Editing an antibody Fv against a RimM PRC barrel protein

The target was the ribosome maturation factor RimM PRC barrel domain-containing protein from unclassified Lachnospiraceae.

Target sequence: MIGMHVFTEDGTEFGTLRDVLETGANDVYIIDTTDGKEVLVPAIKQCILNVDIEEQKMTIHLLEGLV

Starting Fv, numbered sequentially along each chain: VH: EVQLVQSGAEVKKPGSSVKVSCKASGYTFRTLPIHWVRQAPGQSLEWIGYIILGTGLKDYNQKFKNRATLTVDNPTNTAYMELSSLRSEDTAFYYCVNLIKGEDYWGQGTLVTVSS VL: DIQLTQSPSTLSASVGDRVTITCRASESISEENYSFLTWFQQKPGKAPKLLMYAISNLGSGVPSRFSGSGSGTEFTLTISSLQPDDFATYYCQQESLLLWSFGQGTKVEVK

All structures and binding effects described here were predicted by computation, and none was measured in an experiment.

1. A variant with light-chain Glu32Ser, Tyr34Arg and Glu95Lys was compared with the starting design, and its predicted binding was far worse. Light-chain Glu32 had only grazed the target, while Tyr34 had rested against target Pro42, Ile44, Leu63 and Leu66. Light-chain Glu95 had hydrogen-bonded to the backbone of target Gly24. Lysine may have been unable to replace that bond, but the variant could not be placed reliably, so the cause stayed uncertain. The starting Fv remained the working design.

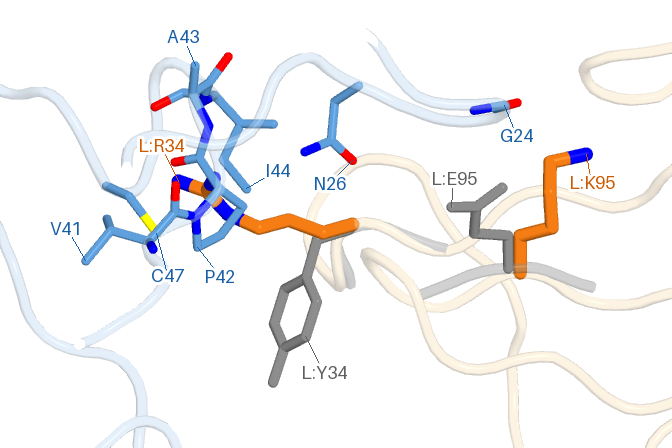
Light-chain Tyr34Arg and Glu95Lys are overlaid on the earlier pose near target Gly24, Pro42 and Ile44, with old side chains gray, new ones orange and target residues blue. Throughout, dashed lines are the polar contacts of just the one model drawn; the description keeps to bonds found in a majority of the models.

2. Heavy-chain Ile100Thr and light-chain Ser56Asp together boosted predicted binding. In CDR-H3, the isoleucine had touched target Glu22 and Thr23, whereas threonine touched only Glu22. A smaller, polar side chain may have suited this polar loop better. Light-chain position 56 made no lasting contact before or after, though its contribution could not be excluded. Both edits entered the working design.

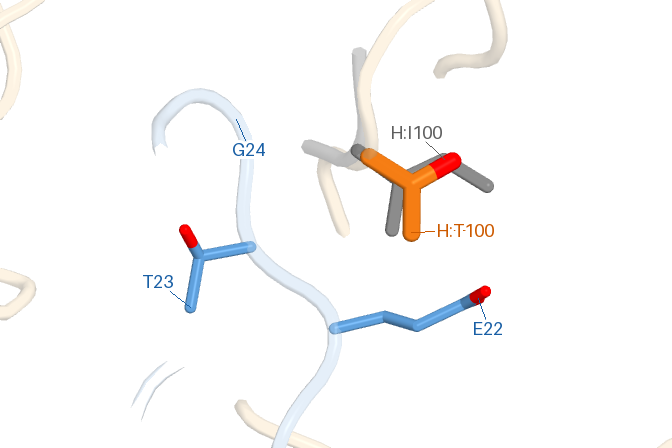
Heavy-chain Ile100Thr is shown beside target Glu22, Thr23 and Gly24.

3. Heavy-chain Lys101Tyr seemed to diminish modelled affinity. Lysine had formed a backbone-to-backbone hydrogen bond with target Thr23 and leaned on Ala25. Tyrosine kept both, reached target Glu22 and Asn26, and hydrogen-bonded to Asp27. These richer contacts did not explain the decline, a reminder that touching more of a target need not help. The edit was dropped.

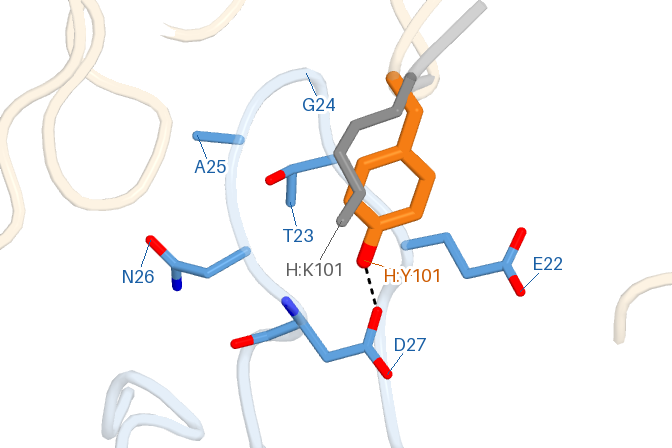
Heavy-chain Lys101Tyr is shown along the target stretch from Glu22 to Asp27.

4. Light-chain Ser35Asp was marked by the prediction as probably a worse binder. This CDR-L1 serine had brushed target Asn26, and aspartate held no steady contact. Elsewhere, heavy-chain Thr31 lost target Leu21 and light-chain Tyr34 lost target Ile44, suggesting that an edit at the rim had disturbed hydrophobic packing farther in. Serine was retained.

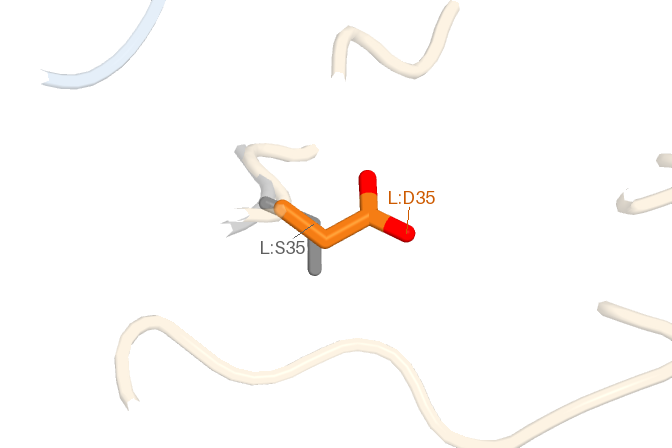
Light-chain Ser35Asp is shown with no target residue close enough to draw.

5. Light-chain Tyr34Gly was predicted to stabilize the complex. It gave up the ring's packing against target Pro42, Ile44 and Leu63, leaving only glancing contacts. Across the interface, heavy-chain Thr31 traded target Leu21 for Ile30 and gained a hydrogen bond to Asp19. Heavy-chain Pro33 picked up target Leu21, while heavy-chain Leu57 released target Ile30. Removing the bulky ring may have let the Fv settle more favorably. The edit joined the working design.

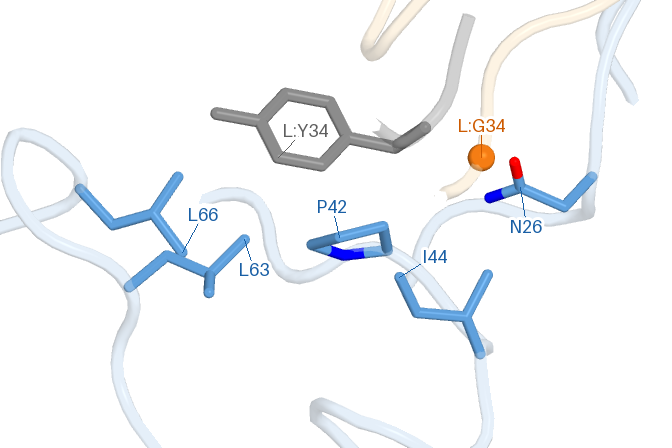
Light-chain Tyr34Gly is shown with target Asn26, Pro42, Ile44, Leu63 and Leu66.

6. For heavy-chain Ile52Gly with light-chain Phe36Val and Glu95Ser, the computed binding call was a large loss. The isoleucine had covered target Leu21 and Leu40, the phenylalanine had lain against target Ala25 and Asn26, and the glutamate had bonded to target Gly24. No dependable pose emerged. Shortening all three probably removed too much of the binding surface, though no single edit could be blamed. None was kept.

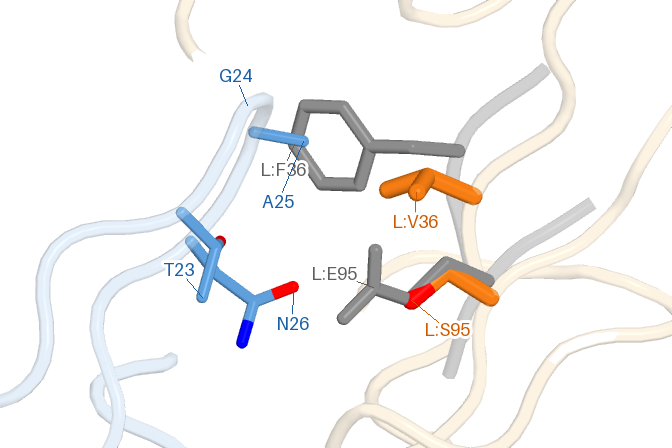
Light-chain Phe36Val and Glu95Ser are shown by target Thr23, Gly24, Ala25 and Asn26.

7. The heavy-chain Tyr50Phe and Leu99Arg variant was weighed against the working design, and its modelled binding was judged far worse. Phenylalanine preserved the tyrosine's contact with target Leu40. Arginine still touched target Gly24, but the backbone bond to that residue gave way to one with Thr23, and heavy-chain Thr100 and Lys101 lost packing on the same loop. A shifted CDR-H3 was a plausible cause, although the round did not separate the edits. Both were discarded.

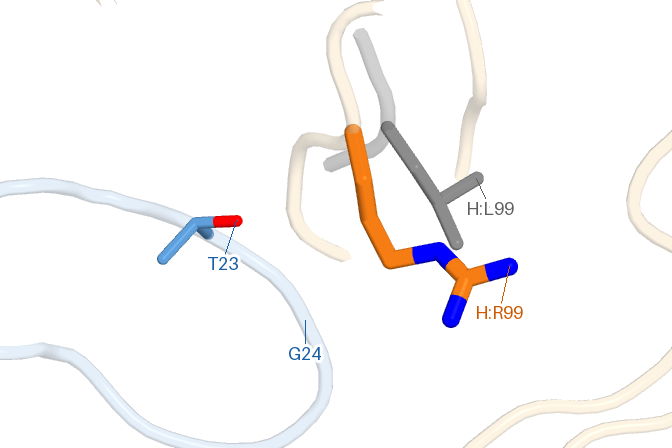
Heavy-chain Leu99Arg is shown next to target Thr23 and Gly24.

8. In this binder, heavy-chain Thr31Ser did not appreciably alter predicted binding. Threonine had hydrogen-bonded to target Asp19 and packed against Asp19 and Ile30. Serine, a methyl group smaller, lost the packing but kept the bond and added another through its backbone. The changes appeared to cancel, and the working design kept threonine.

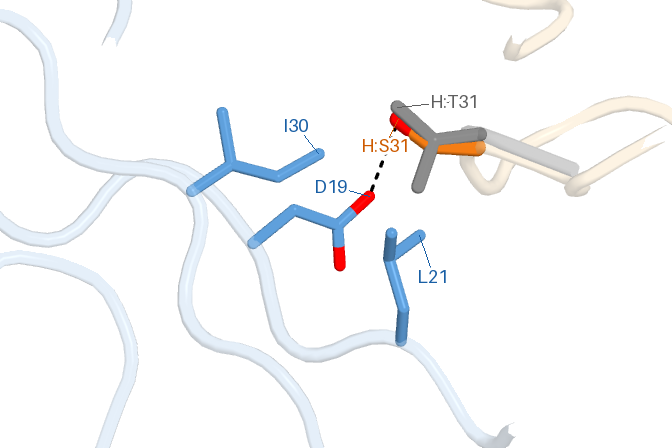
Heavy-chain Thr31Ser is shown with target Asp19, Leu21 and Ile30.

9. Heavy-chain Pro33Arg and Lys101Asp with light-chain Phe36Tyr seemed to diminish computed affinity sharply. The proline had sat against target Leu21, while the lysine and phenylalanine had lined the target loop from Thr23 to Asn26. A long, charged arginine might have fitted poorly against leucine, but without a trustworthy pose this remained conjecture. The edits were set aside.

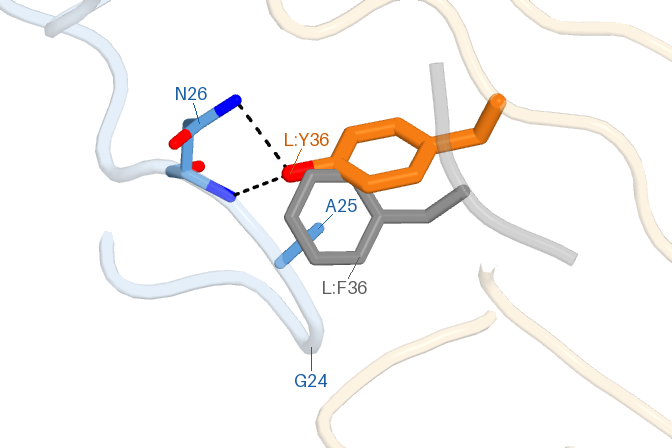
Light-chain Phe36Tyr is shown near target Gly24, Ala25 and Asn26.

10. Light-chain Glu31Arg with Thr38Gln was flagged in the model as probably a much worse binder. Arginine skimmed target Ile44 just as glutamate had, and glutamine lost the threonine's faint contact with target Gly24. These local changes explained little. Farther away, heavy-chain Thr31 lost its bond to target Asp19 and heavy-chain Pro33 left target Leu21, so the fit gained in round 5 may have been undone. Neither edit was adopted.

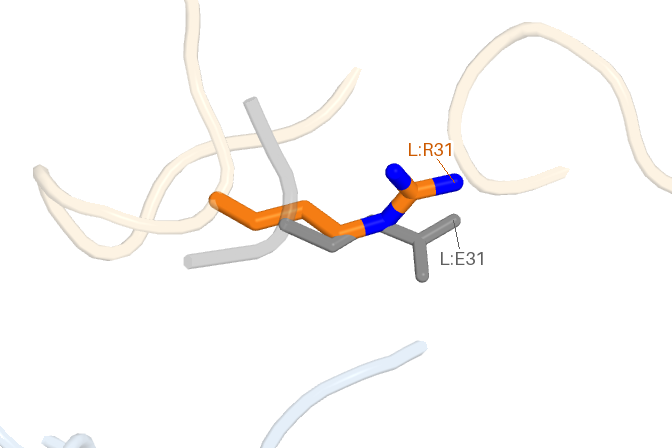
Light-chain Glu31Arg is shown without target residues, none being within drawing range.

11. Heavy-chain Thr100Gly strongly destabilized the modelled complex. Glycine lost the contact with target Glu22 and only grazed Thr23 and Gly24. Packing also shifted elsewhere, with heavy-chain Pro33 and Ile52 leaving target Leu21 and Leu40, respectively. Since isoleucine and threonine had both reached target Glu22, this position probably needed a side chain to meet the loop or to steady CDR-H3. Threonine stayed.

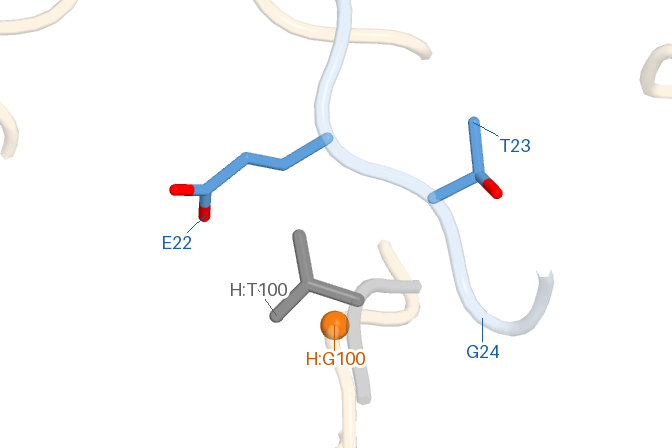
Heavy-chain Thr100Gly is shown beside target Glu22, Thr23 and Gly24.

12. The predicted binding call for heavy-chain Gly54Asn with light-chain Ile55Thr was essentially no change. The glycine backbone had hydrogen-bonded to target Arg18, which asparagine merely brushed, and heavy-chain Thr31 lost target Ile30. Light-chain position 55 had no stable contact in either form. The lost bond was apparently dispensable or compensated for. The working design was left as it stood.

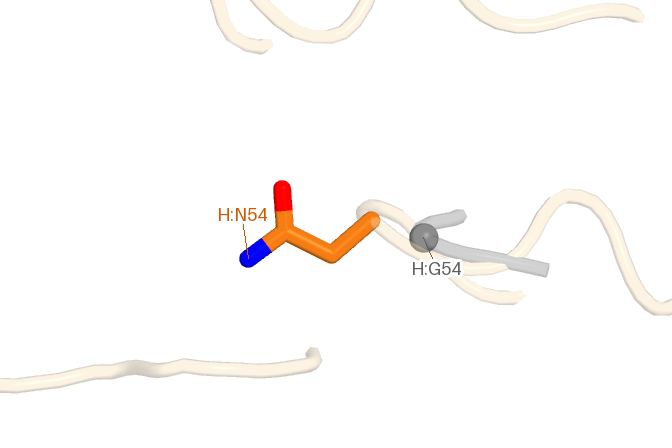
Heavy-chain Gly54Asn is shown with no target residue near enough to include.

13. The heavy-chain Leu99Thr variant was set against the working design, and its predicted binding came out far worse. Threonine preserved the backbone bond with target Gly24 but no longer packed against it. Among wider shifts, heavy-chain Thr31 lost its bond to target Asp19. Together with round 7, this suggested that both the bond and the packing mattered, and of the residues tried only leucine supplied both. Leucine was retained.

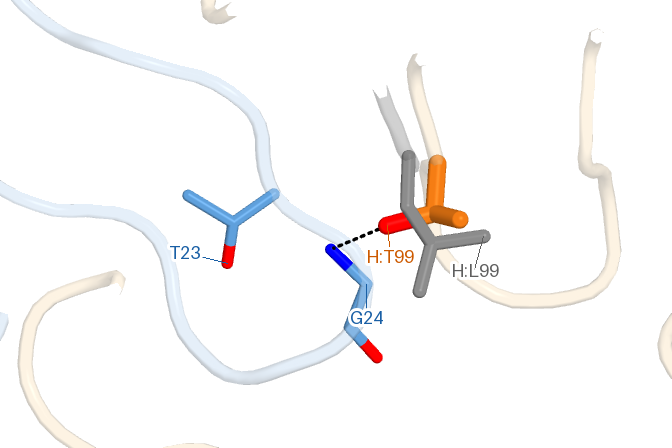
Heavy-chain Leu99Thr is shown next to target Thr23 and Gly24.

14. Heavy-chain Arg30Asn with light-chain Leu97Met and Leu98Ala greatly reduced expected binding. Heavy-chain position 30 remained at the fringe of target Asp19. In CDR-L3, methionine kept target Val28 and Pro42 and added Leu40, but alanine could not reach target Thr23 as leucine had. Heavy-chain hydrogen bonds to target Arg18 and Asp19 also disappeared. Uncovering target Thr23 may have contributed, though that edit was never tested alone. All three were dropped.

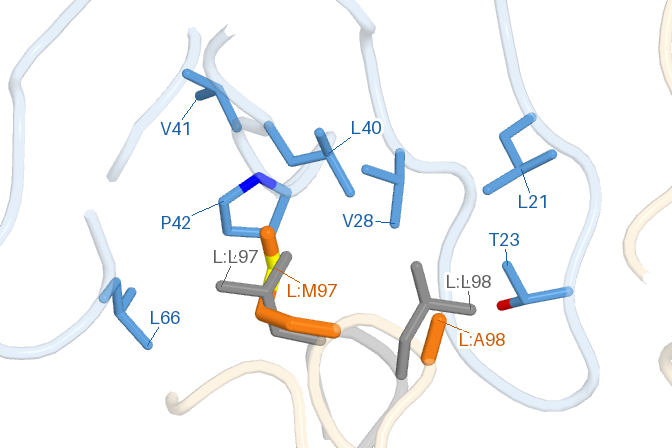
Light-chain Leu97Met and Leu98Ala are shown with target residues including Thr23, Val28, Leu40 and Pro42.

15. Heavy-chain Gly56His and Lys101Glu with light-chain Leu97Val seemed to leave predicted affinity intact. Histidine formed a backbone hydrogen bond to target Glu38, which glycine had hardly touched, while valine kept target Pro42 but lost Val28. Glutamate lost packing on target Gly24 yet preserved the backbone bond with Thr23. Positive charge therefore appeared inessential there, although gains and losses could have masked each other. The edits were not carried forward.

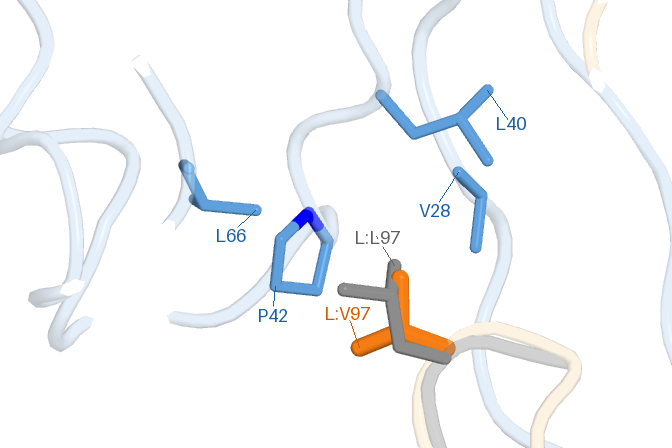
Light-chain Leu97Val is shown with target Val28, Leu40, Pro42 and Leu66.

16. Heavy-chain Thr31Ser and Thr55Val with light-chain Ser96Asn gave what the model rated as probably a better binder. Serine again exchanged packing for a backbone bond to target Asp19. In CDR-H2, valine lay against target Arg18, whereas threonine had touched Glu38. Light-chain position 96 made no persistent contact either way. Because Thr31Ser alone had been neutral, the gain presumably involved the other edits or their combination. All three entered the working design.

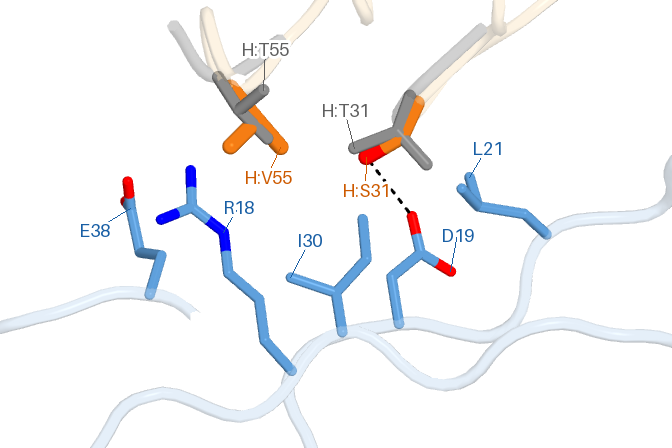
Heavy-chain Thr31Ser and Thr55Val are shown with target Arg18, Asp19, Leu21, Ile30 and Glu38.

The design from round 16 was the best overall, with a confidently modelled interface and far better predicted binding than the start. It carried heavy-chain Thr31Ser, Thr55Val and Ile100Thr, and light-chain Tyr34Gly, Ser56Asp and Ser96Asn.

Final sequence: VH: EVQLVQSGAEVKKPGSSVKVSCKASGYTFRSLPIHWVRQAPGQSLEWIGYIILGVGLKDYNQKFKNRATLTVDNPTNTAYMELSSLRSEDTAFYYCVNLTKGEDYWGQGTLVTVSS VL: DIQLTQSPSTLSASVGDRVTITCRASESISEENGSFLTWFQQKPGKAPKLLMYAIDNLGSGVPSRFSGSGSGTEFTLTISSLQPDDFATYYCQQENLLLWSFGQGTKVEVK

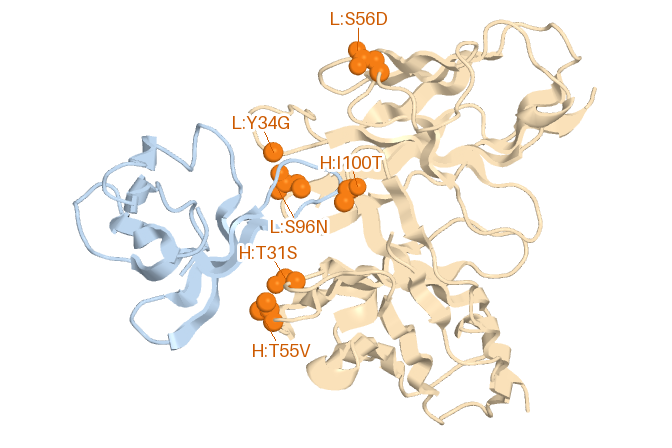
The whole final complex is shown with the target pale blue, the binder pale orange and side chains that differ from the start as orange spheres.

Above all, the predictions favored a close fit around the target loop from Glu22 to Asn26. Heavy-chain positions 99 and 101 held it through backbone hydrogen bonds, with hydrophobic leucine preferred at 99 and small, polar threonine in the best design at 100. Heavy-chain 101 accommodated lysine or, alongside other edits, glutamate, while tyrosine fared worse. The light chain enclosed the loop with aromatic Phe36, acidic Glu95 and aliphatic Leu98, whose importance was inferred only from combined edits.

On the target's strands, the predictions favored a small hydroxyl side chain at heavy-chain 31 for target Asp19, and nonpolar heavy-chain Pro33, Ile52 and Leu57 over target Leu21 and Leu40. Heavy-chain Val55 met target Arg18, and an aliphatic residue at light-chain 97 covered nearby target Pro42. At light-chain 34, glycine was preferred to tyrosine despite making less contact. The predictions disfavored replacing heavy-chain Leu99, stripping heavy-chain 100 to glycine, placing aspartate at light-chain 35, and edit combinations that disturbed the light-chain side chains enclosing the target loop.